# A nanobody against a lipocalin-like domain

Our target is a lipocalin-like domain-containing protein from Cytophagales. The site we care about is a patch of beta strands and adjoining loops, where charged side chains lie among nonpolar ones.

Here is the target sequence, which may be just one domain of the protein: MHTKYISGLVLTLFCLMGTTCRQAPEALDPFYDKTWLHAVEEDSAEVEVYRPNTYAFPPSRGRTGFSLSADGTFRLFTIAPTDGLEEHPGRWKKVKDDVLRIRFAAEQPEGFDLQIISLAPDLLKIKKVPTKAP

And here is our starting binder, a nanobody: QVQLVESGGGLVRPGGSLRLSCAASGSISSIDSVGWYRQAPGKQRELVARIFSEGNTNYADSVKGRFTISRDNAKNAVYLQMNSLKPEDTAVYYCNAIDLDDPIKEYWGQGTQVTVSS

Here is the predicted structure of the unmutated complex.
């Protein structure tokens, strides 16, 4: 049980000596510890929109999604032919300020790079990019 | 290093049941999931069932409702209960463990034969 509190120890910036500064939250903090589901209705061009699984989605047969943890784990959720969810474990790492590289156990499914277009606690916009073309 | 030992295979008639066991030893604290794969003669190895550390499971469509994967953390063992067995379930069954460290590591057992035949 962990609560985030506004008055907690946060170091935003070292001000001049003699004062305690709050540290800024890490850029990826909104990503962690939630399941992002594809809000396909909100997609545009190559930009895919995701919302937490607590969002009031319109009815659907199911949604693909993923989760990402601070320890480097990544889990992809896909829809099985029988309409059940399948979990695919993997890992992520940051390869650029706005790009994460995703790889999976057993090389299945094939990995990809994820470009972060915008990230907020309840809204995630990404662009999936091929890792490398020969 | 993780070692996996399967047991519980054998010969059974159609409609019968078997329970496979996968005992894990070694550095198992970082294992994320354990699964059962099977390979029949002339076919590709396929996932049968997988159980994750948080309790979620994946099953192949061909075994849903007949097979159940479970975990006993006290014994460091994973089980596959196979009910209503069919000749099509005949295969070598392999235990697989995934460590989601960097790099990702996989461990495999030696396999146990399951034969469903009248």
């Amino acid at each position: 049980m962990h609560t985030k509190y506004i008055s907690g120890l946060v170091l935003t910036l070292f001000c001049l000596m003699g004062t305690t500064c709050r540290q800024a939250p890490e850029a990826l903090d909104p990503f962690y510890d939630k399941t992002w589901l594809h809000a396909v209705e909100e997609d545009s061009a190559e930009v895919e929109v995701y919302r937490p699984n607590t969002y009031a989605f319109p009815p659907s047969r199911g949604r693909t999604g993923f989760s990402l943890s601070a320890d480097g784990t990544f889990r992809l959720f896909t829809i099985a032919p029988t309409d059940g969810l399948e979990e695919h474990p993997g890992r992520w790492k940051k390869v650029k300020d706005d790009v994460l590289r995703i790889r999976f156990a057993a090389e299945q499914p094939e990995g990809f790079d994820l470009q972060i277009i915008s990230l907020a606690p309840d809204l995630l916009k990404i662009k999936k990019v091929p890792t490398k073309a020969p | 290093q993780v070692q996996l030992v399967e047991s519980g295979g054998g010969l059974v008639r159609p409609g019968g049941s078997l329970r496979l066991s996968c005992a894990a030893s070694g550095s198992i604290s970082s294992i994320d999931s354990v699964g059962w794969y099977r390979q029949a003669p002339g076919k590709q190895r396929e996932l049968v069932a997988r159980i994750f550390s948080e309790g979620n499971t994946n099953y192949a469509d061909s075994v849903k409702g007949r097979f159940t994967i479970s975990r006993d953390n006290a014994k460091n063992a994973v089980y596959l209960q196979m009910n209503s067995l069919k000749p099509e379930d005949t295969a070598v069954y392999y235990c697989n463990a995934i460590d989601l460290d960097d790099p990702i590591k996989e461990y495999w057992g030696q396999g146990t034969q399951v034969t469903v035949s009248s």

Every structure and outcome here is a prediction, with no measured affinity behind it. Residues are numbered sequentially along each chain, rather than by an antibody scheme.

Let's begin with the binder's recognition loops, the CDRs. In CDR1, Asp32 forms a salt bridge with target Arg75. CDR2 lies along the target from Glu86 to Pro89, while CDR3 covers the region around target Arg91 and Ala105. From the framework, Asp61 and Lys64 hydrogen-bond to target Thr82.

A script chooses the mutations, all of them in the binder. Each mutant is built from the best design so far, the incumbent, and compared with it.

## The loops around target Arg75, Pro89 and Arg91

We start with threonine 57 to isoleucine in CDR2 and glutamate 106 to histidine in CDR3, and the mutant ranks far lower. In the incumbent, Thr57 has no lasting contact with the target, and Glu106 only grazes target Ala105 and Ala106. Yet the mutant cannot be placed reliably on the target. Such marginal contacts don't explain the result, and we keep the starting design.

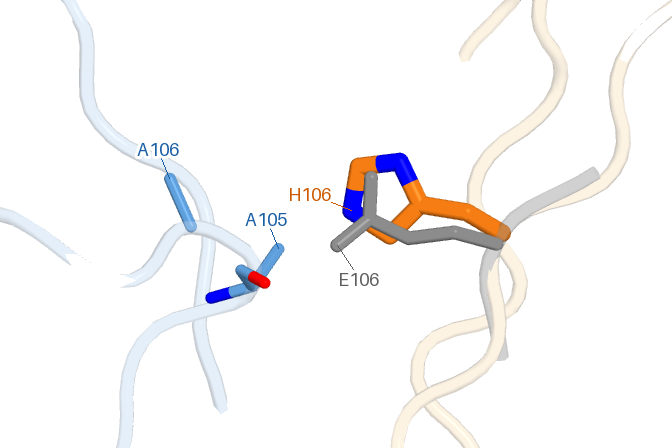
Glutamate 106 to histidine beside target Ala105 and Ala106, with the old side chain gray, the new one orange and target residues blue. The close-ups each come from a single predicted structure, whose polar contacts are dashed; only those that persist from model to model count as bonds in the text.

Next comes aspartate 32 to tyrosine in CDR1, which is predicted to bind much more weakly. Aspartate pairs its negative charge with target Arg75, whereas tyrosine is neutral and much bulkier, and no dependable binding geometry emerges. The lost salt bridge is a likely cause, though size may matter too.

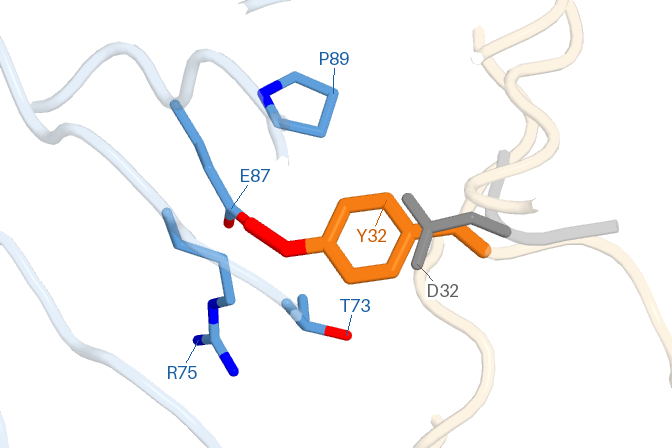
Aspartate 32 to tyrosine, with target Thr73, Arg75, Glu87 and Pro89.

In CDR3, we take leucine 100 to isoleucine together with isoleucine 104 to methionine. The modelled interface deteriorates sharply. Leu100 rests against target Thr73, Pro89 and Gly90 and makes a backbone hydrogen bond to Arg91. The binder's Ile104 sits on target Gly90, Arg91, Phe104 and Ala105. Both replacements are still hydrophobic, but the binder's position becomes uncertain, which suggests that shape matters at one or both sites.

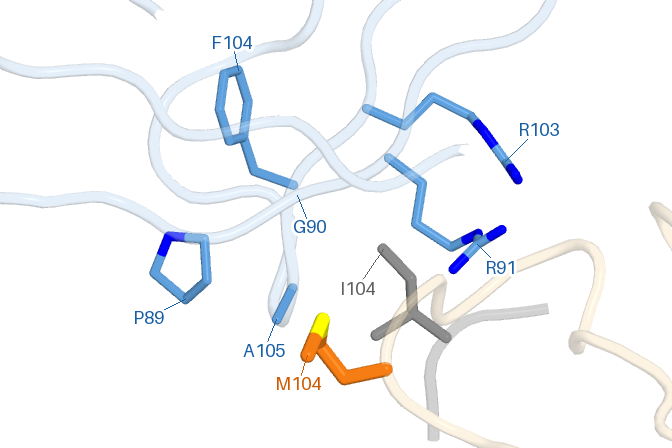
Isoleucine 104 to methionine among target Pro89, Gly90, Arg91, Arg103, Phe104 and Ala105.

Changing aspartate 102 to glycine and proline 103 to serine, in the same loop, gives a mutant far inferior by the score. Asp102 leans on target Arg91, and the binder's Pro103 has no regular partner. With both replaced, there is no convincing complex. The pair removes an acid beside an arginine and probably loosens the loop, and we can't separate those effects.

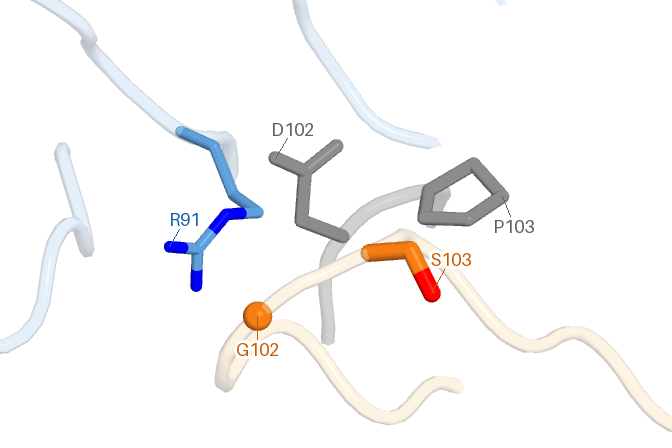
Aspartate 102 to glycine and proline 103 to serine, overlaid on the incumbent's pose beside target Arg91.

Over in CDR2, phenylalanine 52 to tyrosine with asparagine 56 to glutamine ranks much lower. The Phe52 ring lies against target Glu87 and Pro89, and Asn56 hydrogen-bonds to that same glutamate. We add only a hydroxyl and a methylene, yet the prediction no longer settles on a pose. Perhaps the fit here is exacting, but either mutation could be responsible.

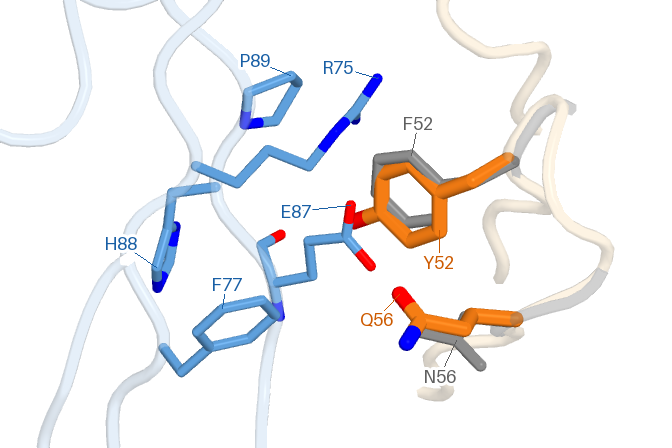
Phenylalanine 52 to tyrosine and asparagine 56 to glutamine, overlaid on the incumbent's pose near target Arg75, Phe77, Glu87, His88 and Pro89.

What about aspartate 102 to valine, alone? Predicted binding is far weaker. The aspartate's contact with target Arg91 gives way to a complex too uncertain to interpret. Since the binder keeps Pro103, we learn that position 102 matters in its own right. A branched, nonpolar side chain is plausibly a poor substitute for an acid next to arginine.

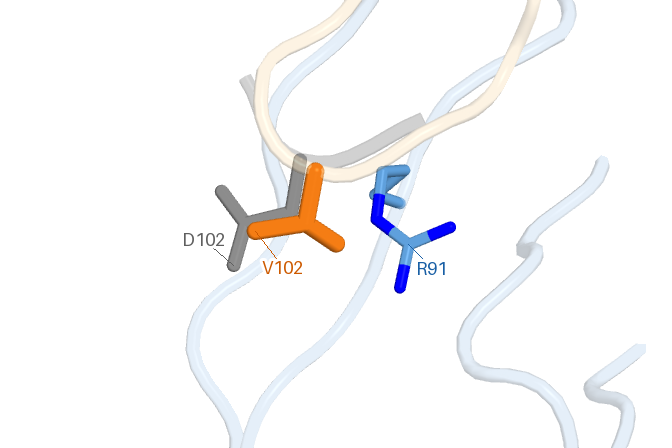
Aspartate 102 to valine, overlaid on the incumbent's pose next to target Arg91.

## CDR2 and target Glu87

Still working from the starting design, we change glutamate 54 to serine and threonine 57 to isoleucine. This mutant ranks higher and becomes the incumbent. Neither old residue holds a consistent contact. Now the pose shifts, Ser54 hydrogen-bonds to target Glu87, and Ile57 brushes target Leu85. Trading a negative charge for a small hydrogen-bond donor near a glutamate makes chemical sense, although the mutations arrive together and we can't assign the gain to either.

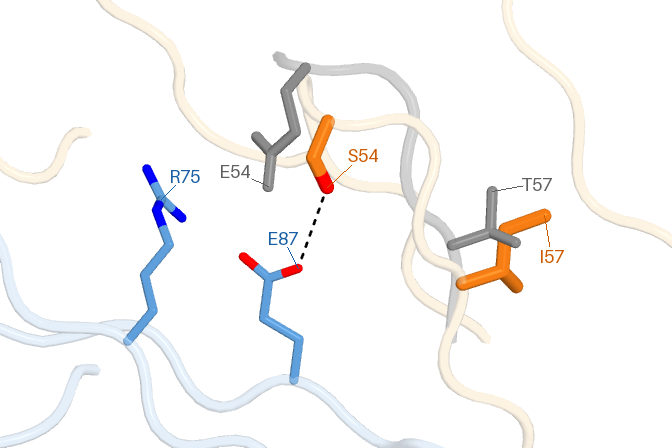
Glutamate 54 to serine and threonine 57 to isoleucine, with target Arg75 and Glu87.

From there, phenylalanine 52 to threonine plus the reversal of isoleucine 57 to threonine makes the modelled interface deteriorate badly. We give up the ring that covers target Glu87 and Pro89, along with the light touch on Leu85, and get no trustworthy pose in return. The ring looks like the larger loss, but this pair doesn't isolate it.

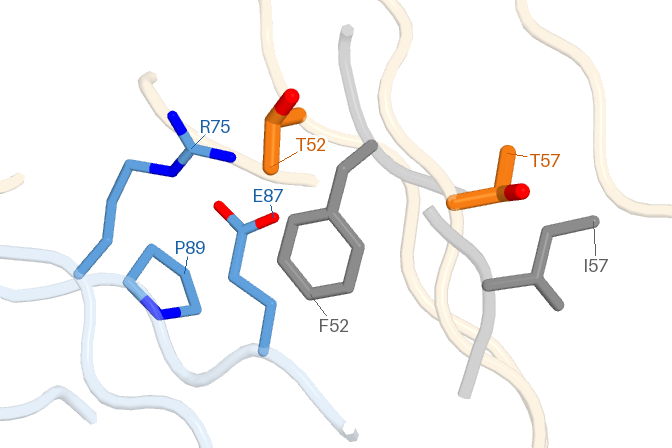
Phenylalanine 52 to threonine and isoleucine 57 to threonine, with target Arg75, Glu87 and Pro89.

## The surface from target Pro89 to Ala105

Back in CDR3, aspartate 102 to proline ranks far below the incumbent. Again the side chain that meets target Arg91 is replaced, and again the binder has no clear placement. Proline restricts the backbone, but it also shares something with glycine and valine: all lack the negative charge, which may be the common thread.

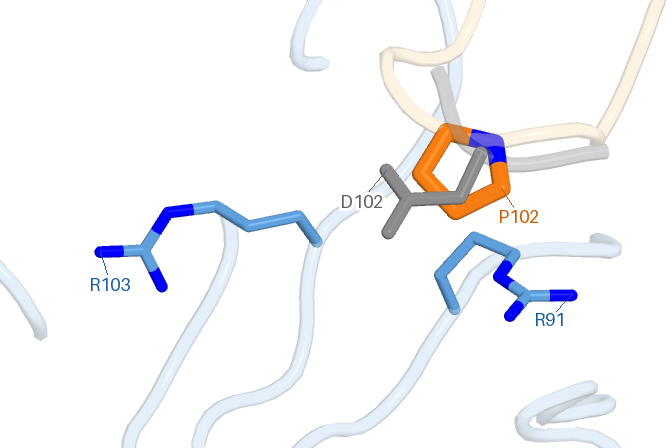
Aspartate 102 to proline beside target Arg91 and Arg103.

Now consider serine 54 to asparagine in CDR2 with isoleucine 104 to leucine in CDR3. The mutant is predicted to bind far more weakly. In the incumbent, Ser54 hydrogen-bonds to target Glu87, and Ile104 nestles against target Gly90, Arg91 and Ala105. The mutant's contacts can't be read with confidence. The larger amide may not fit where serine does, or leucine's different branching may spoil the packing.

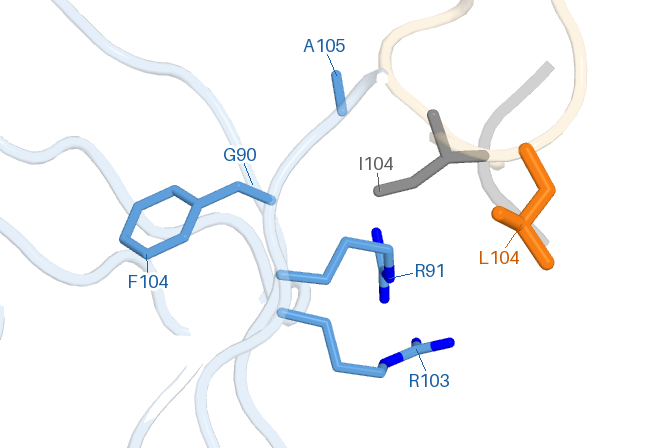
Isoleucine 104 to leucine, overlaid on the incumbent's pose among target Gly90, Arg91, Arg103, Phe104 and Ala105.

On its own, phenylalanine 52 to leucine is greatly inferior by the score. Leucine keeps this CDR2 position hydrophobic, yet no reliable complex results. This time we can attribute the loss to position 52, and a reasonable inference is that target Glu87 and Pro89 suit the broad, flat face of the phenyl ring.

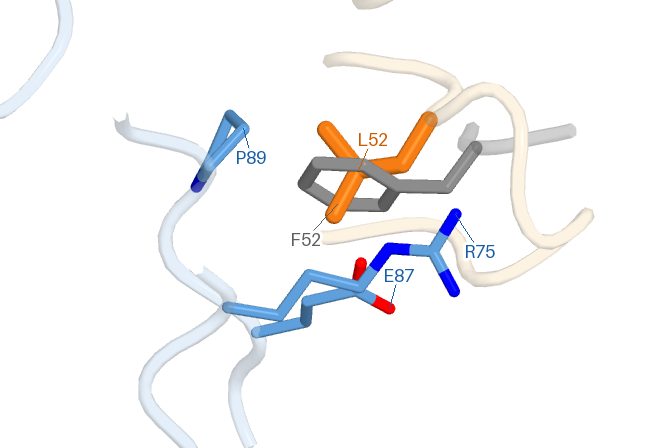
Phenylalanine 52 to leucine, with target Arg75, Glu87 and Pro89.

With isoleucine 98 to methionine and isoleucine 104 to phenylalanine, both in CDR3, the design ranks much lower. Both isoleucines press on target Ala105, and Ile104 also meets target Gly90 and Arg91. Their replacements leave the binding mode unresolved, possibly because a longer chain or a bulky ring is hard to accommodate. Notice, though, that each substitution at 104 has come with another mutation.

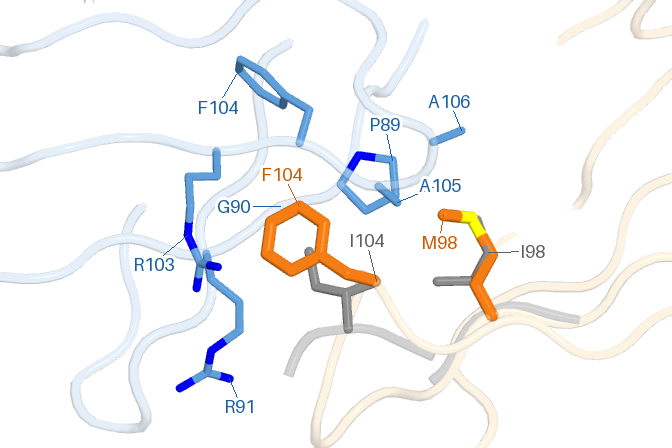
Isoleucine 98 to methionine and isoleucine 104 to phenylalanine, overlaid on the incumbent's pose near target Pro89 to Arg91 and Arg103 to Ala106.

Next, glutamate 106 to histidine appears by itself. It is predicted to bind more tightly, and we carry it forward. In the incumbent, this CDR3 glutamate touches target Ala106 and hydrogen-bonds to its backbone. Histidine bonds to the backbone of target Ala105 instead, perhaps with better geometry, while framework Asp61 loses its hold on target Thr82.

Remember that His106 and Ile57 together rank far lower on the starting design. The only difference from that mutant is serine in place of glutamate at 54, so the same pair can fare very differently depending on the rest of the binder.

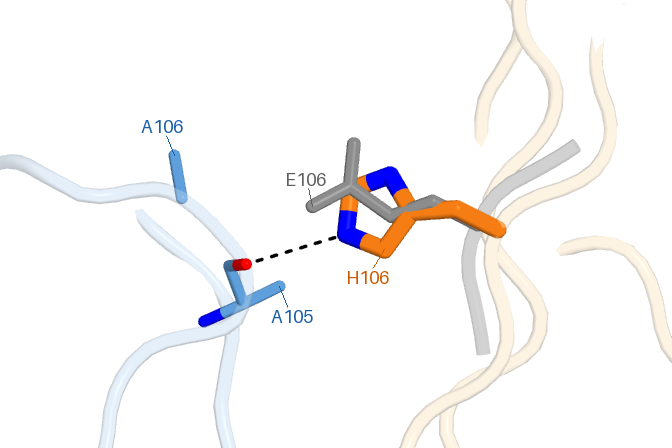
Glutamate 106 to histidine, with target Ala105 and Ala106.

## Around target Leu85, Glu87 and Arg91

On this new incumbent, phenylalanine 52 to tyrosine with asparagine 56 to leucine ranks far lower. Here we do have a pose to inspect. Tyr52 still lies on target Glu87 and Pro89 and adds a hydrogen bond to the Glu87 backbone. Leu56 trades asparagine's hydrogen bond to Glu87 for packing along target Leu85, Glu86 and Glu87. Meanwhile, the binder's Asn58 loses its own bond to the Glu87 backbone. The new hydroxyl may disturb how CDR2 meets the strand, which would fit both tyrosine mutants, but neither tests it alone.

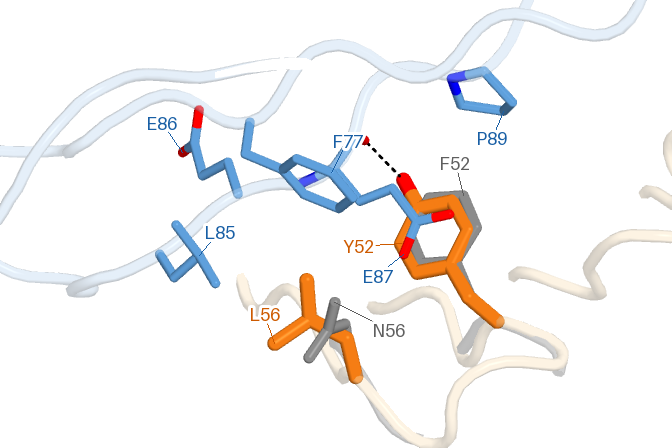
Phenylalanine 52 to tyrosine and asparagine 56 to leucine, with target Phe77, Leu85, Glu86, Glu87 and Pro89.

Take asparagine 56 to isoleucine in CDR2 with aspartate 102 to glutamate in CDR3. The modelled interface improves, and both mutations stay. Ile56 gives up the hydrogen bond to target Glu87 but lies against target Phe77, Leu85, Glu86 and Glu87, a surface with nonpolar groups to bury. Glu102 keeps the contact with target Arg91 and now forms salt bridges to it and to target Arg103, presumably because the longer side chain carries the charge within reach. Either mutation, or both, could supply the gain.

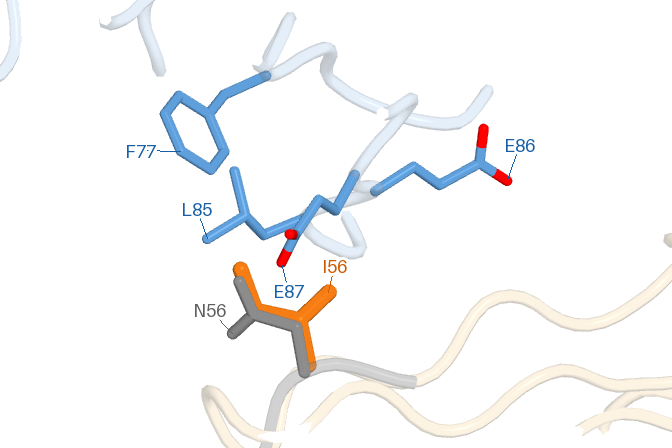
Asparagine 56 to isoleucine against target Phe77, Leu85, Glu86 and Glu87.

## The whole interface

That mutant is our best design, and it ranks far higher than the start. It differs from the start by Ser54, Ile56, Ile57, Glu102 and His106.

Here is its sequence: QVQLVESGGGLVRPGGSLRLSCAASGSISSIDSVGWYRQAPGKQRELVARIFSSGIINYADSVKGRFTISRDNAKNAVYLQMNSLKPEDTAVYYCNAIDLDEPIKHYWGQGTQVTVSS

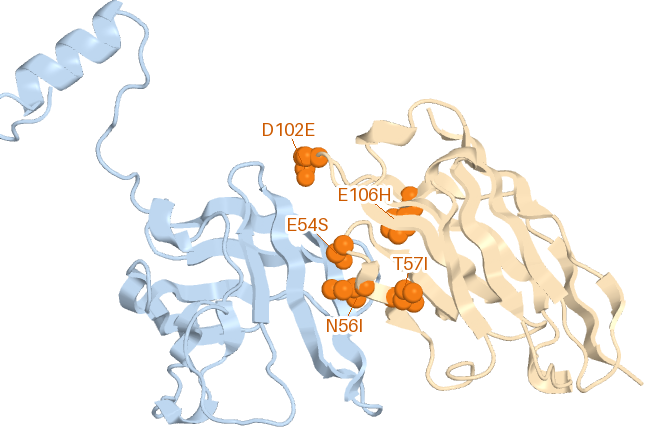
The whole final complex, with the target pale blue, the binder pale orange and the side chains that differ from the start as orange spheres.

So what does this target want? The predictions favor acids facing its arginines: binder Asp32 at target Arg75, and binder Glu102 at target Arg91 and Arg103.

In CDR2, they favor a phenyl ring at 52 over target Glu87 and Pro89, with Ser54 and Asn58 hydrogen-bonding to Glu87. The best design also sets a branched hydrophobe, Ile56, against target Phe77 and Leu85, and keeps framework Lys64 bonded to target Thr82.

In CDR3, they favor the aliphatic Ile98, Leu100 and Ile104 across target Thr73, Pro89, Arg91 and Ala105, although that evidence comes from paired mutations. Histidine at 106 supplies a bond to the target backbone.

They argue against removing the acid at 32 or 102, replacing the phenylalanine at 52, or keeping glutamate at 54 alongside Ile57 and His106. And where the binder already packs closely, they warn against assuming that one hydrophobic side chain can stand in for another.